# Side-chain replacements in a minibinder against HycI

## The starting design and its placement

The starting design is an 86-residue minibinder modelled against the hydrogenase maturation peptidase HycI from unclassified Candidatus Latescibacteria.

Target sequence: MKFIRQVGLKMLEEVSGLLKKRLKGKRFGLIGVGNSFRMDDGAGPRLIELLAGKVSFPLVDASEVPENYSSWIIKKALDVVIFVDAVGFDGEPGEVRFIPIDDLMVSASSTHRLSLHFMIKYMKQQWSGEAILIGIQPARTDLENELSPAVGESVKRLAKIFIEIDSRVQ

Starting binder sequence: SSDILKLRVKVGDKTISVEVDTDEFLKSEEAIFASAEKVVEMFREEMRKAGISEEEVERELRRIVNEEMPKLIYAALKMLRLKRRR

Co-folded model of the target and the binder:
């Protein structure tokens, strides 16, 4: 537990620094992706819930259909759109990483979020902004009604990071 | 009425086939992206049913995603745009 938390903390500090740099002076919005009823797959929506009413930048809970929001991104004239999703990248539970759009993965066991990958590629032909995917590594043990401890902690820390970023943008 | 497209890939000596309802595919840009994901998932399921190894399934799915799906998506988007110009 301590070792896992320490590794996750270092990665969140790196994510925080990169977010502050990439979002400076930018019009940005945040889209949570996932299913609130499927344990760690609810990480994105949970983050949106924690931020609701606490930040000034646009928020969307896209549930499992983020590909429906290309028009919303363009209409808001966003310079940066940030997706947050539970993504298996063989990390430690709760580990947070930027996931390159071109590295959305298929495996013998799943085709997670390929529709979002396809939508982003198409949208960028018409939109000059930047799409960022923040992945949170789900735990292997499912809890029916709650995020796992590691993922829940990472979601809470991400919420604090975005609140801090928002306060600095004025 | 809807048309059914049969899509095929060869994996070693095996031919893996899936069927797609074109009416569902061409409802909107969003439906095209969702249907493309579904097609890839259908290929994954059929390859696993055929006993193809996990390593080879992953390799072929990456090829399908990077080489085949863009062609299908491009064609579908072109057809959708032609339909909307009327």
């Amino acid at each position: 537990m301590k070792f896992i938390r320490q590794v996750g903390l270092k990665m969140l500090e790196e994510v925080s620094g990169l977010l502050k740099k990439r979002l400076k002076g930018k019009r940005f919005g945040l889209i949570g992706v996932g299913n609130s009823f499927r344990m760690d797959d609810g990480a994105g929506p949970r983050l949106i819930e924690l931020l609701a009413g606490k930040v000034s930048f646009p928020l969307v809970d896209a549930s499992e259909v983020p590909e429906n929001y290309s028009s919303w991104i363009i209409k808001k004239a966003l310079d940066v759109v940030i997706f947050v999703d539970a993504v298996g990248f063989d990390g430690e539970p709760g580990e947070v990483r930027f996931i390159p759009i071109d590295d959305l993965m298929v495996s013998a066991s799943s085709t997670h979020r390929l529709s979002l990958h396809f939508m982003i590629k198409y949208m960028k032909q018409q939109w000059s902004g930047e799409a960022i995917l923040i992945g949170i590594q789900p735990a292997r043990t499912d809890l029916e009604n709650e995020l796992s401890p590691a993922v829940g902690e990472s979601v809470k820390r991400l919420a604090k990071i975005f609140i801090e970023i928002d306060s600095r943008v004025q | 009425s809807s048309d059914i497209l049969k899509l095929r890939v060869k994996v070693g000596d095996k031919t893996i086939s899936v069927e797609v309802d074109t009416d569902e595919f061409l409802k909107s840009e969003e439906a095209i992206f969702a249907s493309a994901e579904k097609v890839v998932e259908m290929f994954r399921e059929e390859m696993r049913k055929a006993g193809i190894s996990e390593e080879e399934v992953e390799r072929e799915l990456r090829r399908i995603v990077n080489e085949e799906m863009p062609k299908l998506i491009y064609a579908a988007l072109k057809m959708l745009r032609l339909k909307r110009r009327r």

Binder helices 2 and 3 lie against a target helix bearing L114, S115, F118 and Y122, and extend to the loop that precedes it. Binder F33, V40, V65, M69, I73 and L77 make nonpolar contacts, while E29, E37, E41, R44 and R48 form hydrogen bonds. All structures and binding effects here are computed, and none is measured. Each candidate is made from, and compared with, the best design so far, called the parent sequence.

## Helices 2 and 3 along the target surface

F33L replaces a helix 2 phenylalanine that rests against target S115, F118, M119 and Y122. The binder with F33L is predicted to underperform the parent sequence and is set aside. Its placement on the target is uncertain, so new contacts cannot be assigned. Leucine probably fills this broad, partly aromatic patch less completely than a ring does.

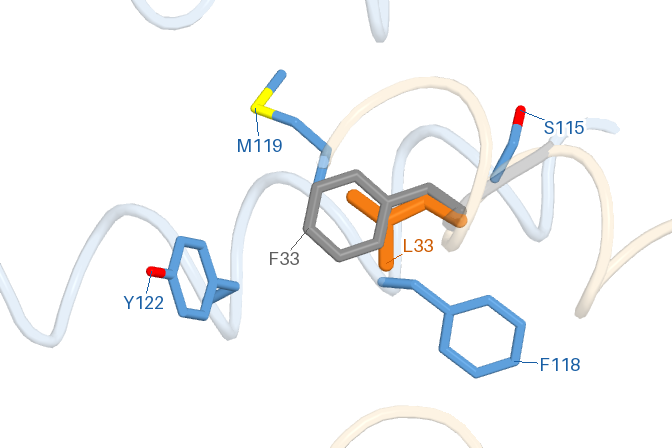
F33L, overlaid on the earlier design's pose near target S115, F118, M119 and Y122, with the old side chain gray, the new one orange and target residues blue. These views use one predicted model apiece and draw its polar contacts as dashes; only those that persist from model to model count as bonds in the text.

E41H changes a helix 2 glutamate that hydrogen-bonds to target T111. Predicted affinity improves, and E41H is carried forward. Histidine keeps the hydrogen bond and also lies against T111, although binder R44 loses its contact with target S109 and binder R48 its bond to the A108 backbone. The added packing, or the removal of a negative charge, may explain the gain.

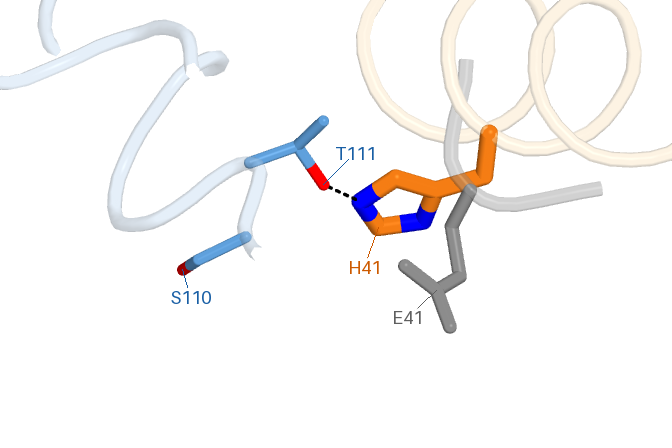
E41H beside target S110 and T111.

N66K alters a helix 3 asparagine that only grazes target D102, H117 and K121. In simulations of the complex, the variant is predicted to bind less favorably than the parent sequence and is dropped. No reliable pose emerges; repulsion from target K121 is one possible cause.

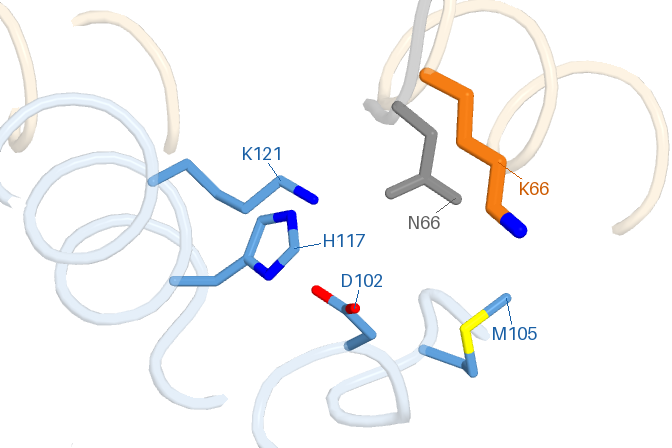
N66K near target D102, M105, H117 and K121.

L77M replaces a helix 3 leucine in contact with target Y122. The computed verdict is beneficial, and L77M joins the parent sequence. Methionine still meets Y122, and binder I73 now does so too. The flexible, unbranched side chain may let helix 3 settle more closely around the tyrosine.

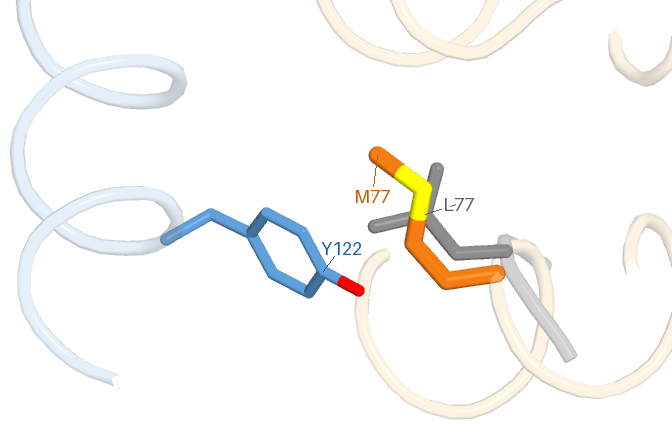
L77M against target Y122.

## The target helix and the adjoining loop

E37R reverses the charge of a helix 2 glutamate that lies against target L114 and S115 and hydrogen-bonds to the S115 side chain and backbone. The binder with E37R is predicted to underperform the parent sequence and is not kept. Arginine forms a salt bridge with target E67, reaches T111 and retains a bond to S115, while binder V65 and N66 gain bonds to target H117. However, the S115 backbone bond disappears, as does the contact between binder F33 and S115. The longer side chain may fit poorly enough to outweigh its new interactions.

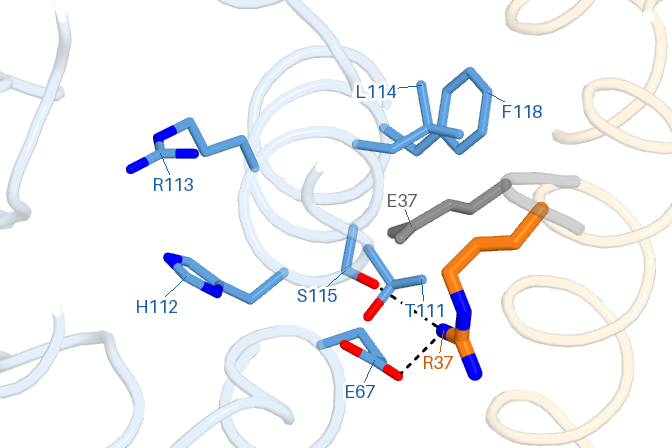
E37R among target E67, T111, L114 and S115.

P70W places tryptophan at a helix 3 position with no consistent target contact. Predicted affinity is essentially unaltered, so proline stays. The indole ring covers target F118, K121 and Y122, and binder R44 and V57 gain contacts with the target loop. Binder V40 loses target F118 and binder I73 loses Y122, suggesting that packing is redistributed without net benefit.

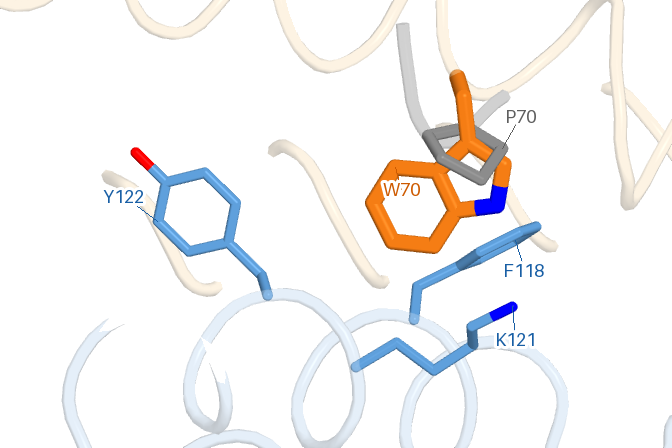
P70W beside target F118, K121 and Y122.

R44H replaces a helix 2 arginine that, in the current parent sequence, only brushes target S107 and S110. In the modelled complex, the variant is expected to bind about as favorably as the parent sequence and is not adopted. Histidine touches target A108, a small contact that apparently adds little.

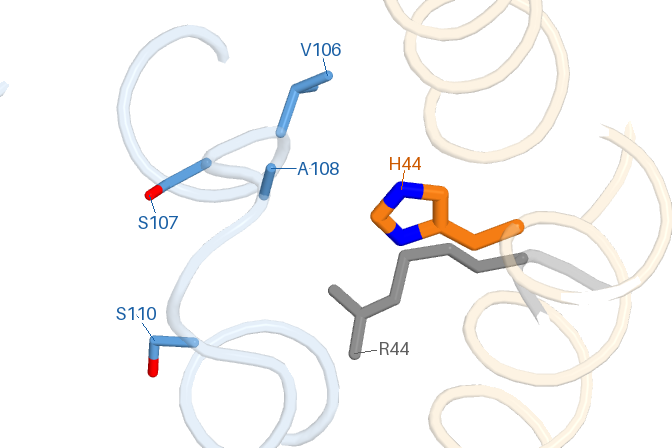
R44H near target V106, S107, A108 and S110.

E37F puts an aromatic ring in place of the binder glutamate that contacts target L114 and bonds to S115. The computed verdict is strongly detrimental, and glutamate is retained. The complex has no dependable pose. A rigid ring is probably too bulky for a position so near the target backbone.

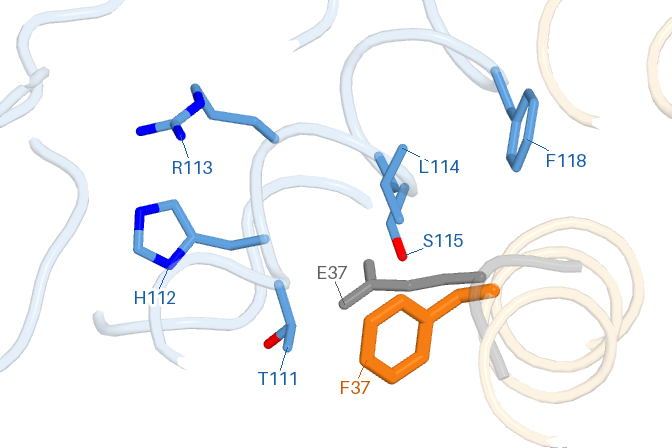
E37F near target T111, L114, S115 and F118.

E37W exchanges the same glutamate, with its contacts to target L114 and S115, for tryptophan. This binder is predicted to fall far short of the parent sequence and is discarded. Its placement is again unresolved. The indole can donate a hydrogen bond, but crowding would plausibly dominate.

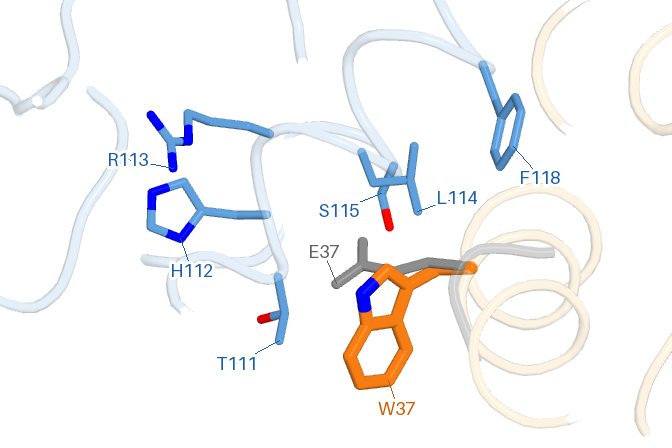
E37W near target T111, L114, S115 and F118.

## The center and rim of the interface

A34R/A36G/Y74D combines three replacements. On helix 2, A34 has marginal contact with target E67 and S115, and A36 rests on target F118; on helix 3, Y74 skims target Q125. Predicted affinity improves, and all three are carried forward. R34 lies along target E67, forms a salt bridge with it and hydrogen-bonds to N68. D74 bonds to target Q125, while G36 largely gives up the F118 contact. The new polar pairings are a plausible source of the gain, but no replacement can be credited individually.

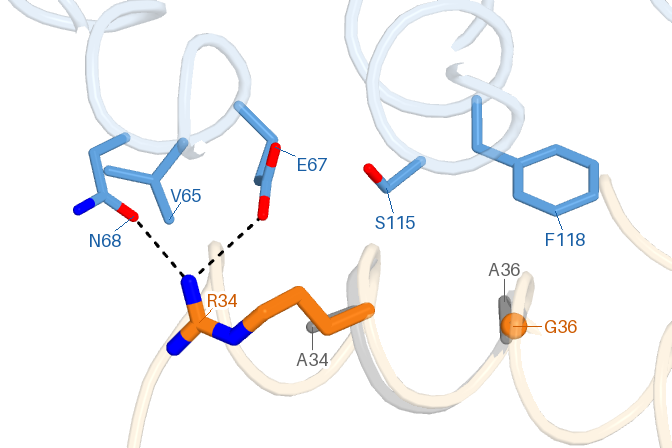
A34R and A36G near target E67, N68, S115 and F118.

R62K shortens a helix 3 arginine that touches target V106 and hydrogen-bonds to its backbone. In simulations, the variant is predicted to bind about as favorably as the parent sequence, which keeps arginine. Lysine preserves the packing without the bond, suggesting that the bond contributes little.

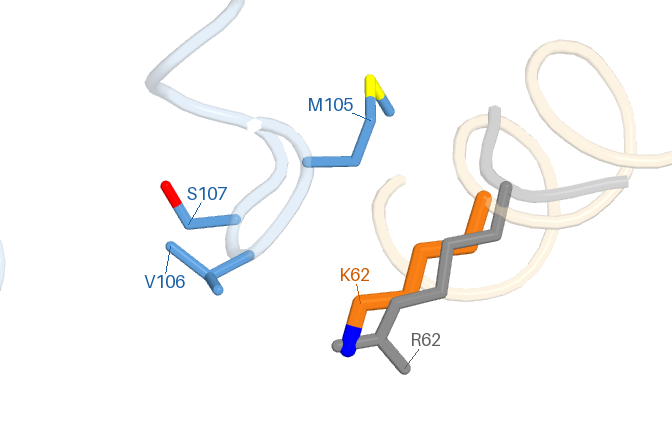
R62K beside target M105, V106 and S107.

E37L replaces the binder glutamate that now lies against, and bonds to the backbones of, both target L114 and S115, as well as bonding to the S115 side chain. The computed verdict is strongly detrimental, and the candidate is dropped. No trustworthy pose is obtained. Leucine is close to glutamate in size, so its branched, nonpolar end may be what fits badly against the polar backbone.

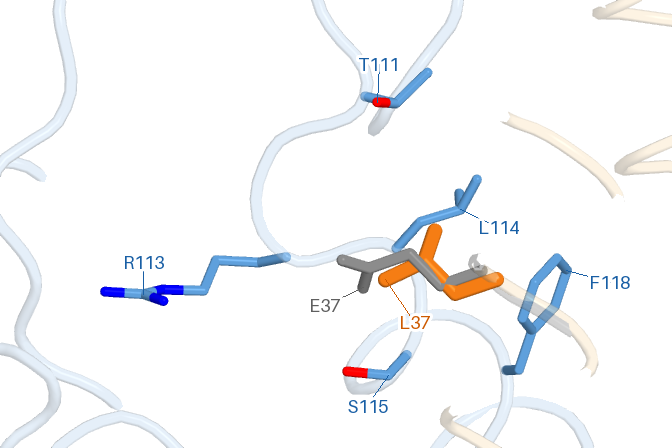
E37L, overlaid on the earlier design's pose near target T111, L114, S115 and F118.

E30G removes a helix 2 side chain that lies against target E67 and N68. The binder with E30G is predicted to outbind the parent sequence and takes its place. Glycine scarcely reaches either residue. The likely benefit is the removal of a negative charge beside target E67, which is also the salt-bridge partner of binder R34.

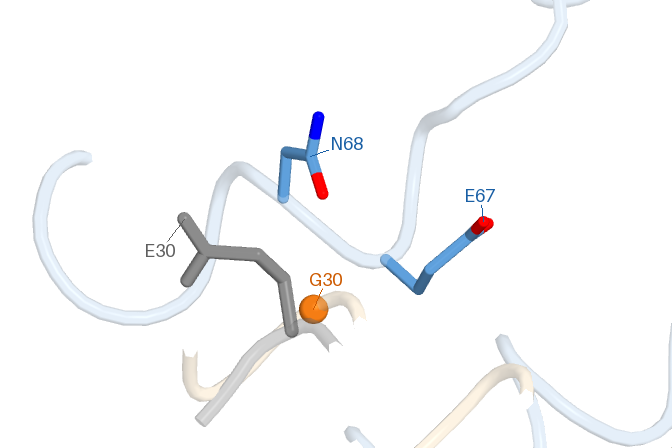
E30G beside target E67 and N68.

K83R exchanges basic residues at a helix 3 position that makes no lasting target contact. Predicted affinity is essentially unaltered, and lysine stays. Arginine also remains clear of the target, which probably explains the lack of effect.

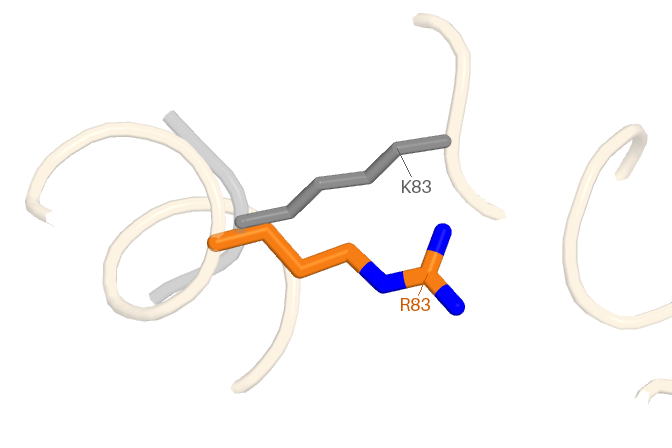
K83R, with no target residue close enough to be drawn.

## The helix 2 face and the target loop

D13G/F33Y/R34K alters a binder loop and helix 2. D13 has no regular target contact, F33 lies against target E67, S115, F118, M119 and Y122, and R34 pairs with target E67 and N68. In the modelled complex, the variant is expected to bind about as favorably as the parent sequence and is not adopted. G13 stays out of contact, Y33 preserves the ring's packing, and K34 touches E67 but loses the salt bridge and the N68 bond. Tyrosine appears to be accommodated and the polar pairing may not be essential, although opposing effects could cancel.

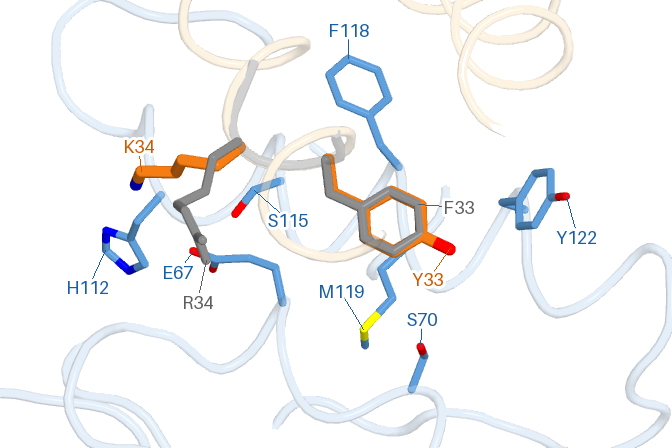
F33Y and R34K near target E67, S115, F118, M119 and Y122.

E37A truncates the binder glutamate that hydrogen-bonds to target L114 and S115. The computed verdict is inconsequential, and glutamate remains. Alanine touches target T111, L114 and S115 without hydrogen bonds. Binder R44 and E58 gain contacts with the target loop, while binder V65 loses target M105. The glutamate's bonds thus appear dispensable or replaceable, and the penalties for arginine, phenylalanine, tryptophan and leucine more likely reflect poor fit.

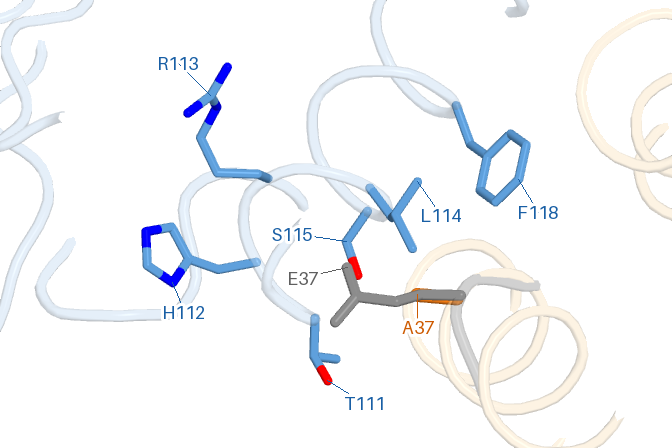
E37A near target T111, L114, S115 and F118.

H41R replaces the binder histidine that lies against target T111 and hydrogen-bonds to it. The binder with H41R is predicted to roughly match the parent sequence, so histidine is kept. Arginine retains the packing without the bond, while binder R48 bonds to the target A108 backbone and binder L61 meets V106. Histidine and arginine both cover T111 and lack the original negative charge, and either feature may matter more than the bond.

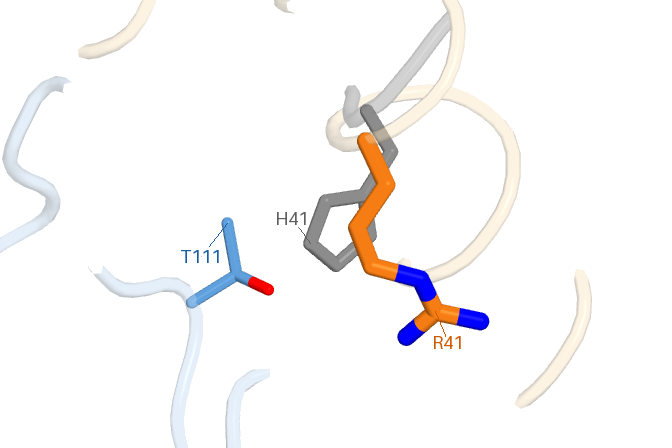
H41R against target T111.

R62Y replaces a helix 3 arginine that now only grazes target V106. Predicted affinity is essentially unaltered, and the replacement is not kept. Tyrosine rests on target M105 and binder N66 gains a bond to target K121, but these contacts bring no evident benefit.

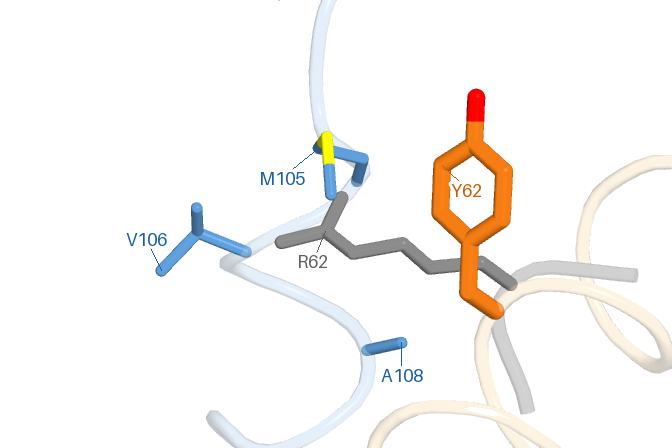
R62Y near target M105, V106 and A108.

## The assembled interface

The best design overall carries E30G/A34R/A36G/E41H/Y74D/L77M. It is predicted to bind far more favorably than the starting design, with a confidently modelled interface.

Final binder sequence: SSDILKLRVKVGDKTISVEVDTDEFLKSEGAIFRSGEKVVHMFREEMRKAGISEEEVERELRRIVNEEMPKLIDAAMKMLRLKRRR

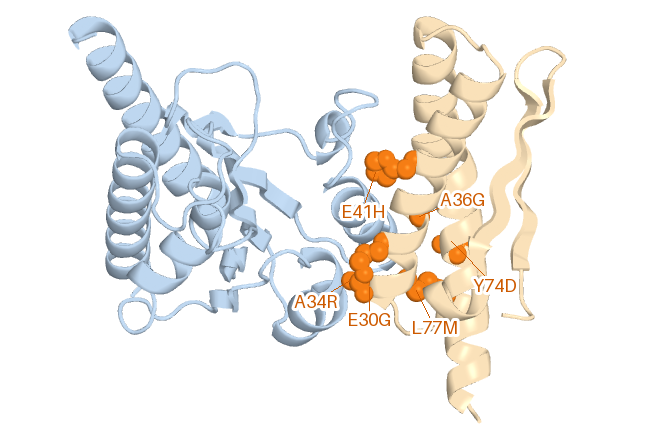
The final complex, with the target pale blue, the binder pale orange and side chains that differ from the start shown as orange spheres.

The predictions favor a nonpolar core over target L114, F118, M119 and Y122, supplied by binder F33, V40, V65, M69, I73 and M77. Position 33 suits an aromatic ring, and position 77 suits methionine over leucine. Position 37, close to the backbone of target L114 and S115, accepts glutamate or alanine. Position 41 favors histidine or arginine against target T111.

At the rim, the predictions favor glycine over glutamate at binder position 30, beside target E67. Binder R34 toward target E67 and N68, and binder D74 toward target Q125, are favored only as a set with G36. The replacements tried at binder positions 44, 62, 70 and 83 make little predicted difference, even when they add contacts. The modelled liabilities to avoid are leucine at position 33, lysine at 66 and arginine at 37, and above all leucine, phenylalanine or tryptophan at 37.